# Reading a nanobody interface through its mutations

Target, a Tox-MPTase3 domain-containing protein from an Elusimicrobiota bacterium (possibly one domain of it): MDGKKIPESCTCYHVRKRLETVNKYLAGYNQHQPLTQTDPTATTIAMTSCLWGINRPWTYNYPGFYTLDPDIQAGITIHENEHRQQCINMGQKRYMELQKEKEYVLEVPAYTKERDFLEGKLTEKCK

Starting nanobody: QVKLQESGGGLVQPGGSLRLSCASSVPVSSINVLGWYRQAPGKQRELVAGIIDRSDLVYADSVKGRFTISRDDAKNTVFLQMNSLTTEDTAVYYCNALLVLDPGLHEYWGQGTQVTVSS

The predicted pose of the binder on its target:
């Protein structure tokens, strides 16, 4: 055992499955396709909104988030933190404009960070 | 589907006070982000005050110390107490709610109430 507290096979299975989903979504966004086209059955696990007038990010984790493996939760948190930084950096008006009309501009960086984190988990812990 | 209705606006002299109310058709305790916004003629709509996640209060710098946002869960109402009003506070005031519904984030606006601060 490499020092992990939970069964490595369960964690690695969930990380591989999430990584498959993230890569699918990135492929769609890299083609400028909306998520509803890439995966019509996609459900929201967490979301970040940029509050009007104060450029303050607000993140909500749906109940299903809390049922996920800690490594999956961490990856999604990294994804949402990218959105939070986007809100701070570009401001509410620009953020919401992109979310409505060119969501791939926001989502590609967020999913890329999530993917990189998950790939690191696989390399580090799941051989 | 969620309805928000503002009331309490009107004409008031500088230095005066008004209390705005926003009645909600759903329990205010179930709303994730509550806000008061205002829009003066020729200006963009701006945040005045908000309640985030039931307890995190935010205020625009221009109203800090003069305005207080609050809510009354029993009355299903959000309030904006406005004190020490100046002509710069003249605007249409809007109530706003962000509600996470299963699933999805939904945003609702009231129709607005006019506040005019004038001698």
């Amino acid at each position: 055992m490499d020092g992990k507290k939970i069964p490595e096979s369960c964690t690695c299975y969930h990380v591989r499955k999430r990584l498959e989903t993230v890569n699918k979504y990135l492929a769609g966004y890299n083609q400028h396709q909306p998520l509803t086209q890439t995966d019509p059955t996609a459900t929201t696990i967490a979301m970040t909104s940029c509050l009007w007038g104060i450029n303050r990010p607000w993140t909500y984790n749906y109940p299903g988030f809390y049922t996920l493996d800690p490594d999956i939760q961490a990856g999604i948190t990294i994804h949402e933190n990218e959105h939070r930084q986007q809100c701070i950096n570009m401001g509410q008006k620009r953020y919401m404009e992109l979310q409505k009309e060119k969501e791939y501009v926001l989502e590609v960086p967020a999913y890329t960070k999530e993917r990189d984190f998950l790939e690191g988990k696989l390399t580090e812990k799941c051989k | 589907q969620v309805k928000l209705q503002e009331s309490g606006g009107g004409l008031v002299q500088p230095g005066g006070s008004l209390r705005l109310s926003c009645a909600s058709s759903v329990p205010v305790s179930s709303i994730n982000v509550l806000g008061w916004y205002r829009q003066a003629p020729g200006k963009q709509r701006e945040l005045v005050a908000g309640i985030i996640d039931r307890s995190d209060l935010v205020y625009a710098d221009s109203v800090k110390g003069r305005f207080t946002i609050s809510r009354d869960d029993a009355k299903n109402t959000v309030f904006l107490q406005m004190n020490s009003l100046t002509t710069e506070d003249t605007a249409v005031y809007y109530c706003n709610a962000l509600l996470v519904l299963d699933p999805g984030l939904h945003e609702y606006w009231g129709q607005g109430t006019q506040v005019t601060v004038s001698s």

The site includes target strand residues M47, L51, R56, W58 and Y60 and loop residues W52, I54 and Y62. The nanobody meets it with all three CDRs and with framework residues Y37, R45, L47 and W109. Numbering runs sequentially along each chain and follows no antibody scheme.

All structures and binding effects here come from a model, with nothing tested at the bench. Each step mutates the nanobody and is compared with the baseline, the leading design at that point.

## Step 1

In CDR2, D53 hydrogen-bonds to target W58 and D56 forms a salt bridge with target R56. In CDR3, L105 rests against target M47 and W58. What does D53Y+D56L+L105M do?

Prediction: The effect is strongly negative, and the model cannot place the variant reliably. Removing both acidic side chains may cost important polar contacts, though no single mutation can be blamed. The starting design remains the baseline.

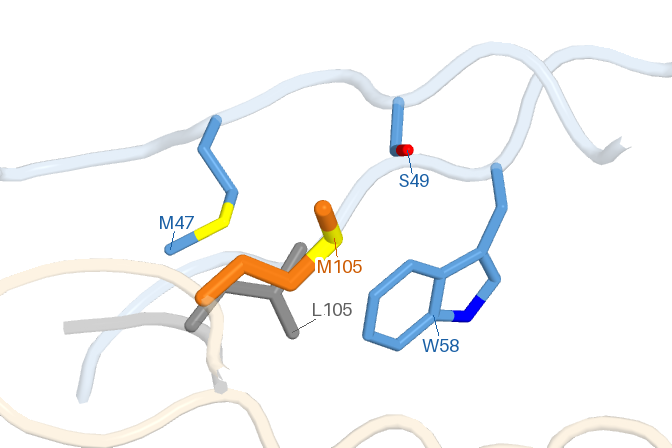
L105M, overlaid on the baseline pose near target M47, S49 and W58, with the old side chain gray, the new one orange and target residues blue. Each close-up shows one of several predicted models, with close polar atoms joined by dashes; some don't hold up in repeat predictions, and the text doesn't count them.

## Step 2

N32 in CDR1 lies against target W58. How does N32D, similar in shape but charged, compare?

Prediction: It scores far below the baseline, with no dependable pose, and is dropped. A carboxylate is costly to shield from water and may be poorly suited to this spot beside an aromatic ring.

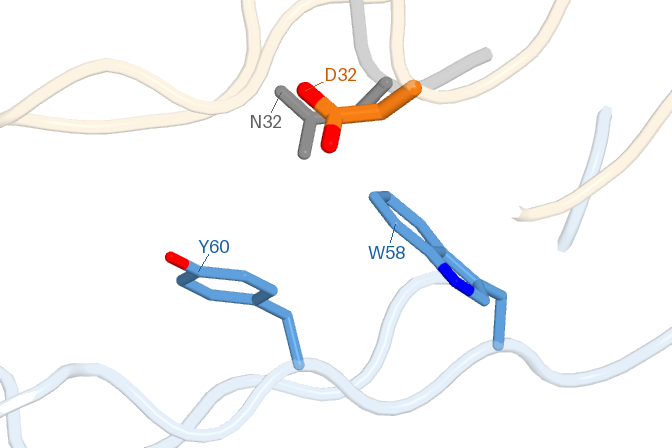
N32D with target W58 and Y60.

## Step 3

N32 and V33 both touch target W58, while L98 in CDR3 only grazes target L51. What follows from N32F+V33E+L98E?

Prediction: These mutations are expected to reduce affinity sharply, and the binding arrangement becomes uncertain. Added bulk and two negative charges near a hydrophobic surface are plausible causes, but their effects cannot be separated. None is kept.

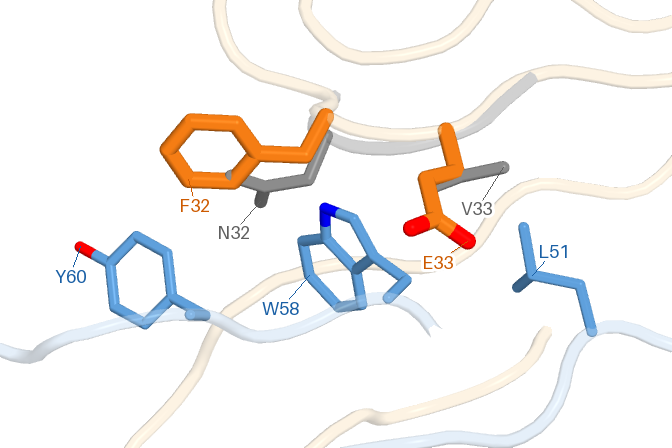
V33E and N32F, overlaid on the baseline pose near target L51, W58 and Y60.

## Step 4

The binder's I52, in CDR2, contacts target L51 and R56. How does the larger side chain of I52W fare?

Prediction: The variant scores below the baseline and is set aside. Its placement is too uncertain to assign contacts, but a rigid indole may not fit the space that isoleucine fills.

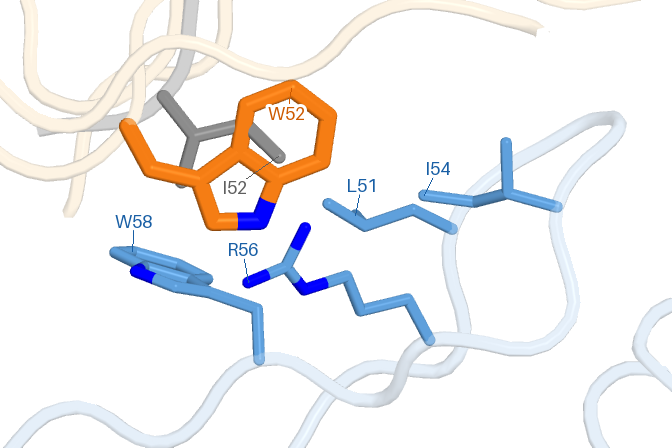
I52W with target L51, I54, R56 and W58.

## Step 5

V33 touches target W58, I52 touches target L51 and R56, and D56 pairs with target R56. What is the effect of V33A+I52L+D56M?

Prediction: A large negative effect leaves the baseline unchanged, and no trustworthy pose emerges. The set shrinks one hydrophobic side chain, reshapes another and removes the salt bridge, any of which could contribute.

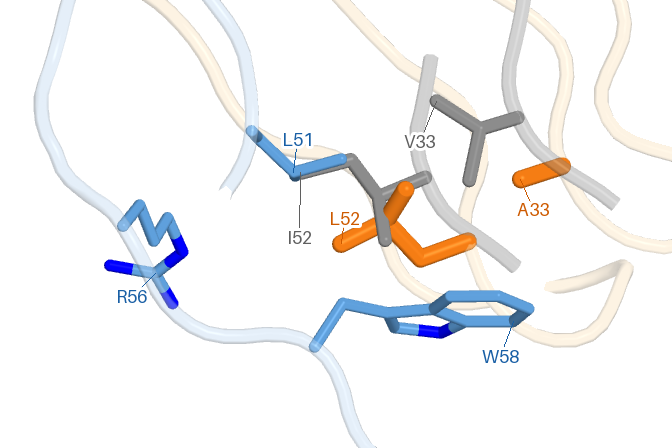
I52L and V33A with target L51, R56 and W58.

## Step 6

V33 sits against target W58. What happens when V33I adds one carbon?

Prediction: The mutation is expected to enhance affinity and enters the baseline. I33 touches target L51 as well as W58. Elsewhere, the binder's D53 gains packing against W58, and V100 reaches target M47. Isoleucine probably fills a small hydrophobic gap while keeping valine's branching next to the backbone.

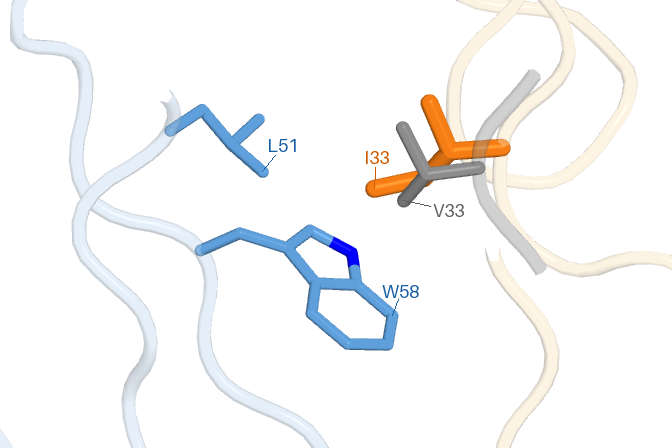
V33I with target L51 and W58.

## Step 7

I33 now spans target L51 and W58. How does its isomer perform in I33L?

Prediction: The effect is negative, so I33 stays. Leucine touches the same two residues, but framework W109 loses its contact with target W52. Moving the branch point may shift how the nanobody sits, which suggests that shape matters here along with hydrophobicity.

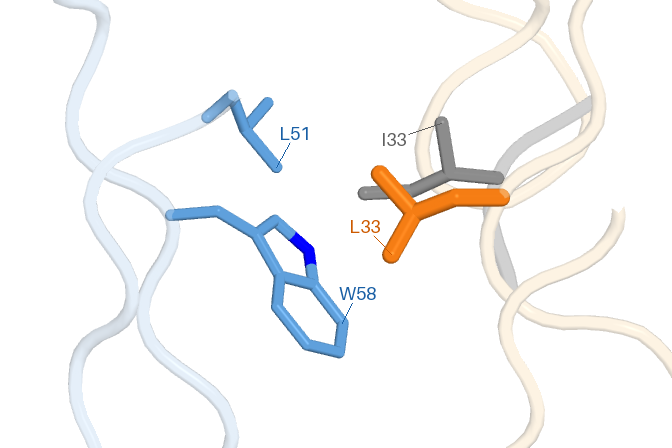
I33L with target L51 and W58.

## Step 8

N32 still rests against target W58. What does trimming it with N32A do?

Prediction: N32A scores below the baseline and is not retained. Alanine also touches W58, so the contact partner alone does not explain the loss. Asparagine's amide may cover the ring better or help hold CDR1 in shape.

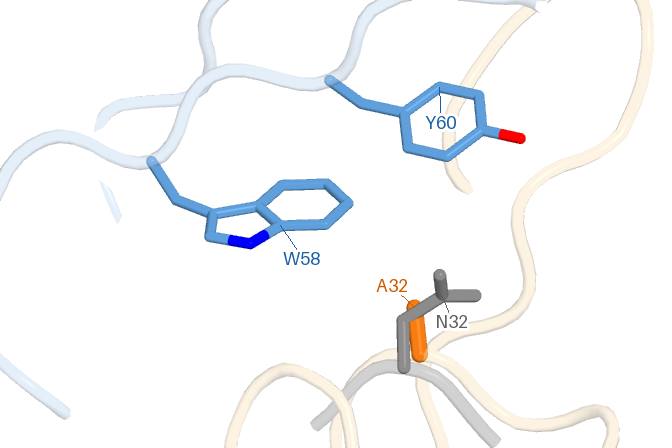
N32A with target W58 and Y60.

## Step 9

In CDR3, L101 brushes target Y62, while D102 and H106 make no lasting contact with the target. What comes of L101V+D102G+H106Q?

Prediction: The effect is positive, and all three join the baseline. V101 and Q106 have no persistent target partner. The backbones of G102 and P103 now hydrogen-bond to target Y62, replacing a bond from G104. The loop may settle more favorably around that tyrosine, but the credit belongs to the set as a whole.

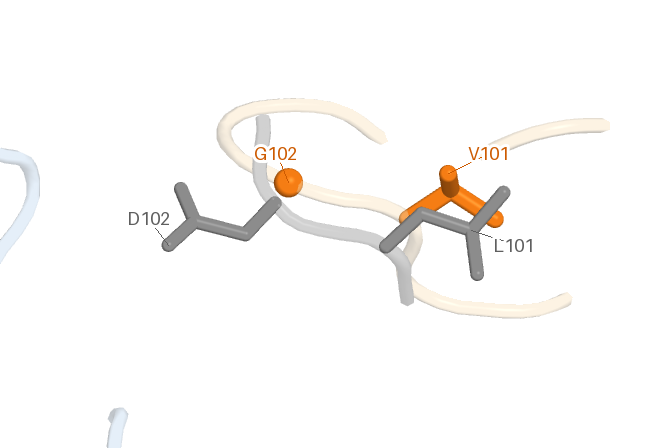
D102G and L101V, with no target residue near enough to be drawn.

## Step 10

N32, I33 and D53 all contact target W58, D53 with a hydrogen bond, and I33 also reaches target L51. How does N32H+I33M+D53G compare?

Prediction: It falls far below the baseline, lacks a reliable pose and is discarded. Altering three neighbors of W58 together probably disrupts the fit around its ring, though their individual shares are unknown.

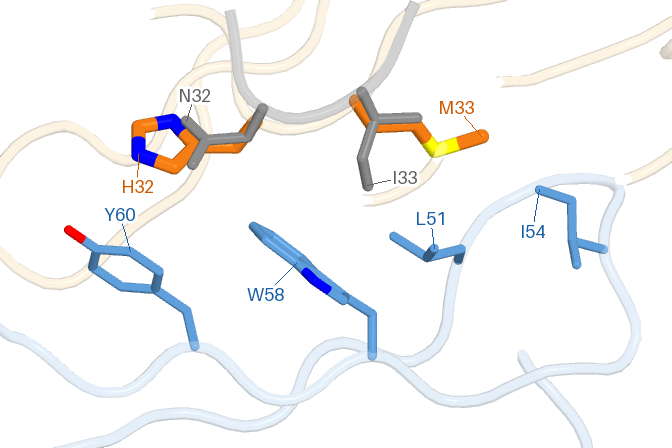
I33M and N32H with target L51, I54, W58 and Y60.

## Step 11

D53 both hydrogen-bonds to target W58 and lies against it. What is the result of D53W alone?

Prediction: A steep reduction in affinity is expected, and the model finds no convincing placement. Tryptophan removes the carboxylate and adds considerable bulk, so a lost hydrogen bond, crowding or both may be responsible. D53 stays.

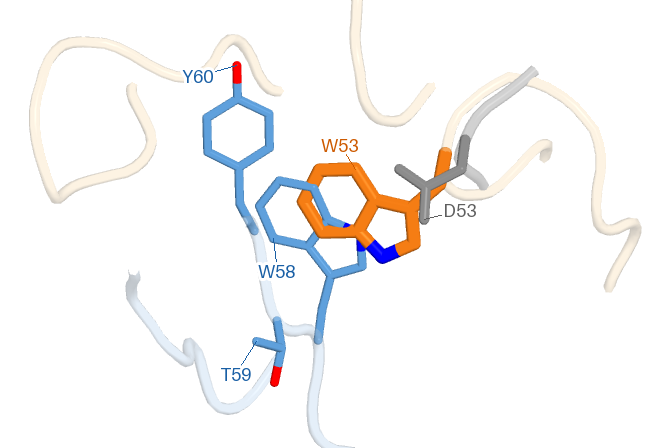
D53W, overlaid on the baseline pose near target W58, T59 and Y60.

## Step 12

G102 hydrogen-bonds to target Y62 through its backbone. What does adding a side chain with G102Y do?

Prediction: The effect is about neutral, and the baseline keeps G102. Y102 contacts target T44 and Y62 and hydrogen-bonds to the T44 backbone. The binder's G104 regains its backbone bond to Y62, while position 102 loses its own. The new contacts may simply offset what glycine provided.

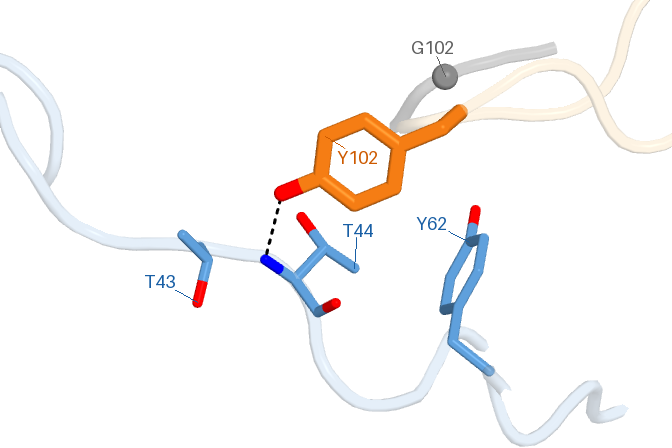
G102Y with target T43, T44 and Y62.

## Step 13

N32 borders target W58. How does a branched, nonpolar side chain fare in N32V?

Prediction: The effect is large and negative, so N32 remains. V32 touches W58, but V100 in CDR3 no longer does. Valine's branching may disturb the arrangement around the ring. Since aspartate and alanine also score below asparagine, its particular shape and neutral polarity both seem to matter.

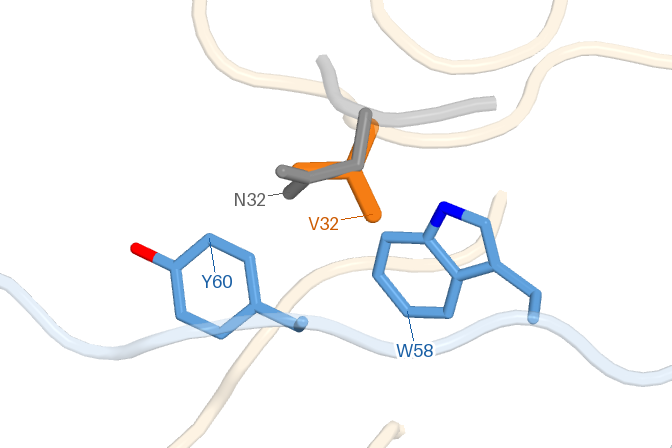
N32V with target W58 and Y60.

## Step 14

G102 still offers its backbone to target Y62. What happens with G102W?

Prediction: This mutation is expected to reduce affinity and is not adopted. W102 touches target T43 and Y62 but makes neither glycine's hydrogen bond to Y62 nor tyrosine's to T44. Packing alone apparently does not compensate at this position.

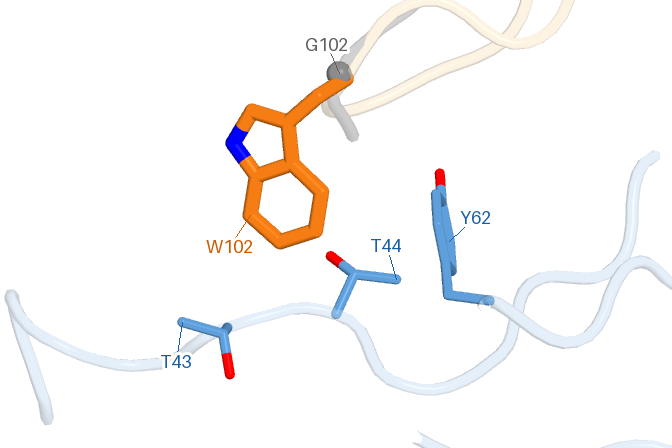
G102W with target T43, T44 and Y62.

## Step 15

L98 makes only slight contact with target L51. What is the effect of L98R?

Prediction: The variant scores above the baseline and replaces it. R98 hydrogen-bonds to the backbone of target W52. Arginine's long side chain carries several hydrogen-bond donors, and it likely trades a marginal hydrophobic contact for a more useful polar one.

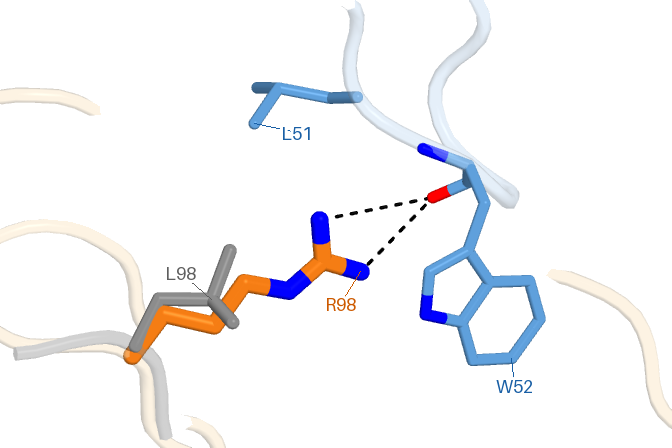
L98R with target L51 and W52.

## Step 16

D56 forms a salt bridge with target R56, while V28 in CDR1 and L99 in CDR3 have no consistent target contact. What does V28I+D56E+L99K do?

Prediction: The variant is roughly level with the baseline, which stays as it is. E56 preserves the salt bridge, and I28 and K99 remain without regular partners. This suggests that either acid can serve at position 56, although the exchange is not tested alone.

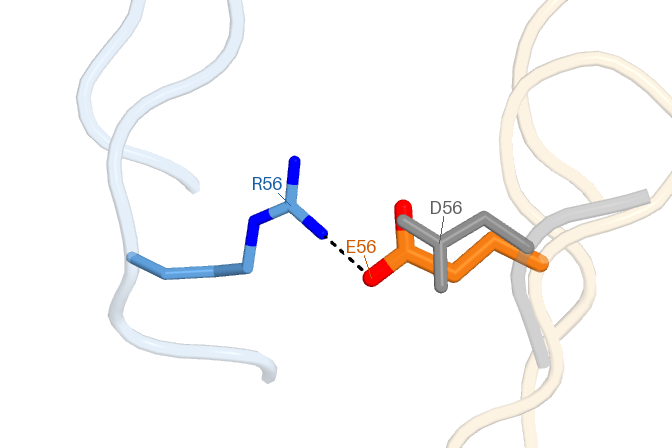
D56E with target R56.

## The resulting design

The best design overall comes from step 15 and carries V33I+L98R+L101V+D102G+H106Q. It scores far above the starting nanobody, and its interface is modelled with confidence.

Final sequence: QVKLQESGGGLVQPGGSLRLSCASSVPVSSINILGWYRQAPGKQRELVAGIIDRSDLVYADSVKGRFTISRDDAKNTVFLQMNSLTTEDTAVYYCNARLVVGPGLQEYWGQGTQVTVSS

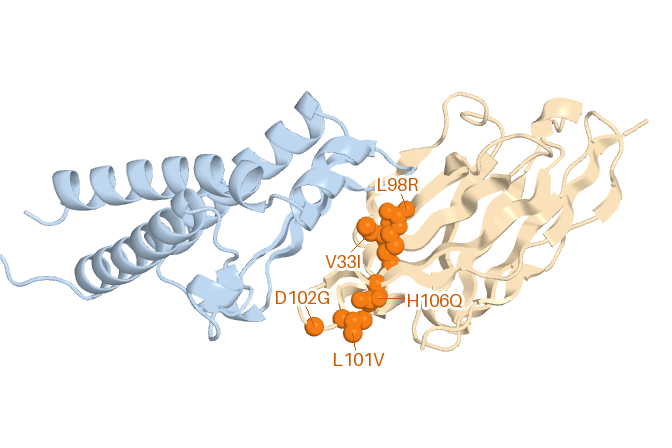
The whole final complex, with the target pale blue, the binder pale orange and side chains that differ from the start shown as orange spheres.

## What this target wants from a binder

The predictions favor a close fit around target W58, formed by the binder's N32, I33, D53, V100 and L105. Position 32 does best with asparagine's neutral amide, and position 33 with isoleucine, which also reaches target L51. Position 53 favors a small hydrogen-bond acceptor over a bulky ring. V100 supplies a compact hydrophobic contact with target M47, Y60 and Y62 as well, though it is never varied.

Around target W52, the model favors a long donor, R98, directed at the backbone. The binder's Y37, E107 and W109 also contact this tryptophan, E107 with a hydrogen bond, while its L47 and I52 meet target I54. Target R56 pairs with an acidic residue at binder position 56. Target Y62 takes backbone hydrogen bonds from G102 and P103, with tyrosine a comparable alternative at 102.

The predictions argue against tryptophan at binder positions 52, 53 and 102, against aspartate, alanine or valine at 32, and against leucine at 33. They also disfavor the combinations that remove the acid at 56 or replace several neighbors of target W58 at once.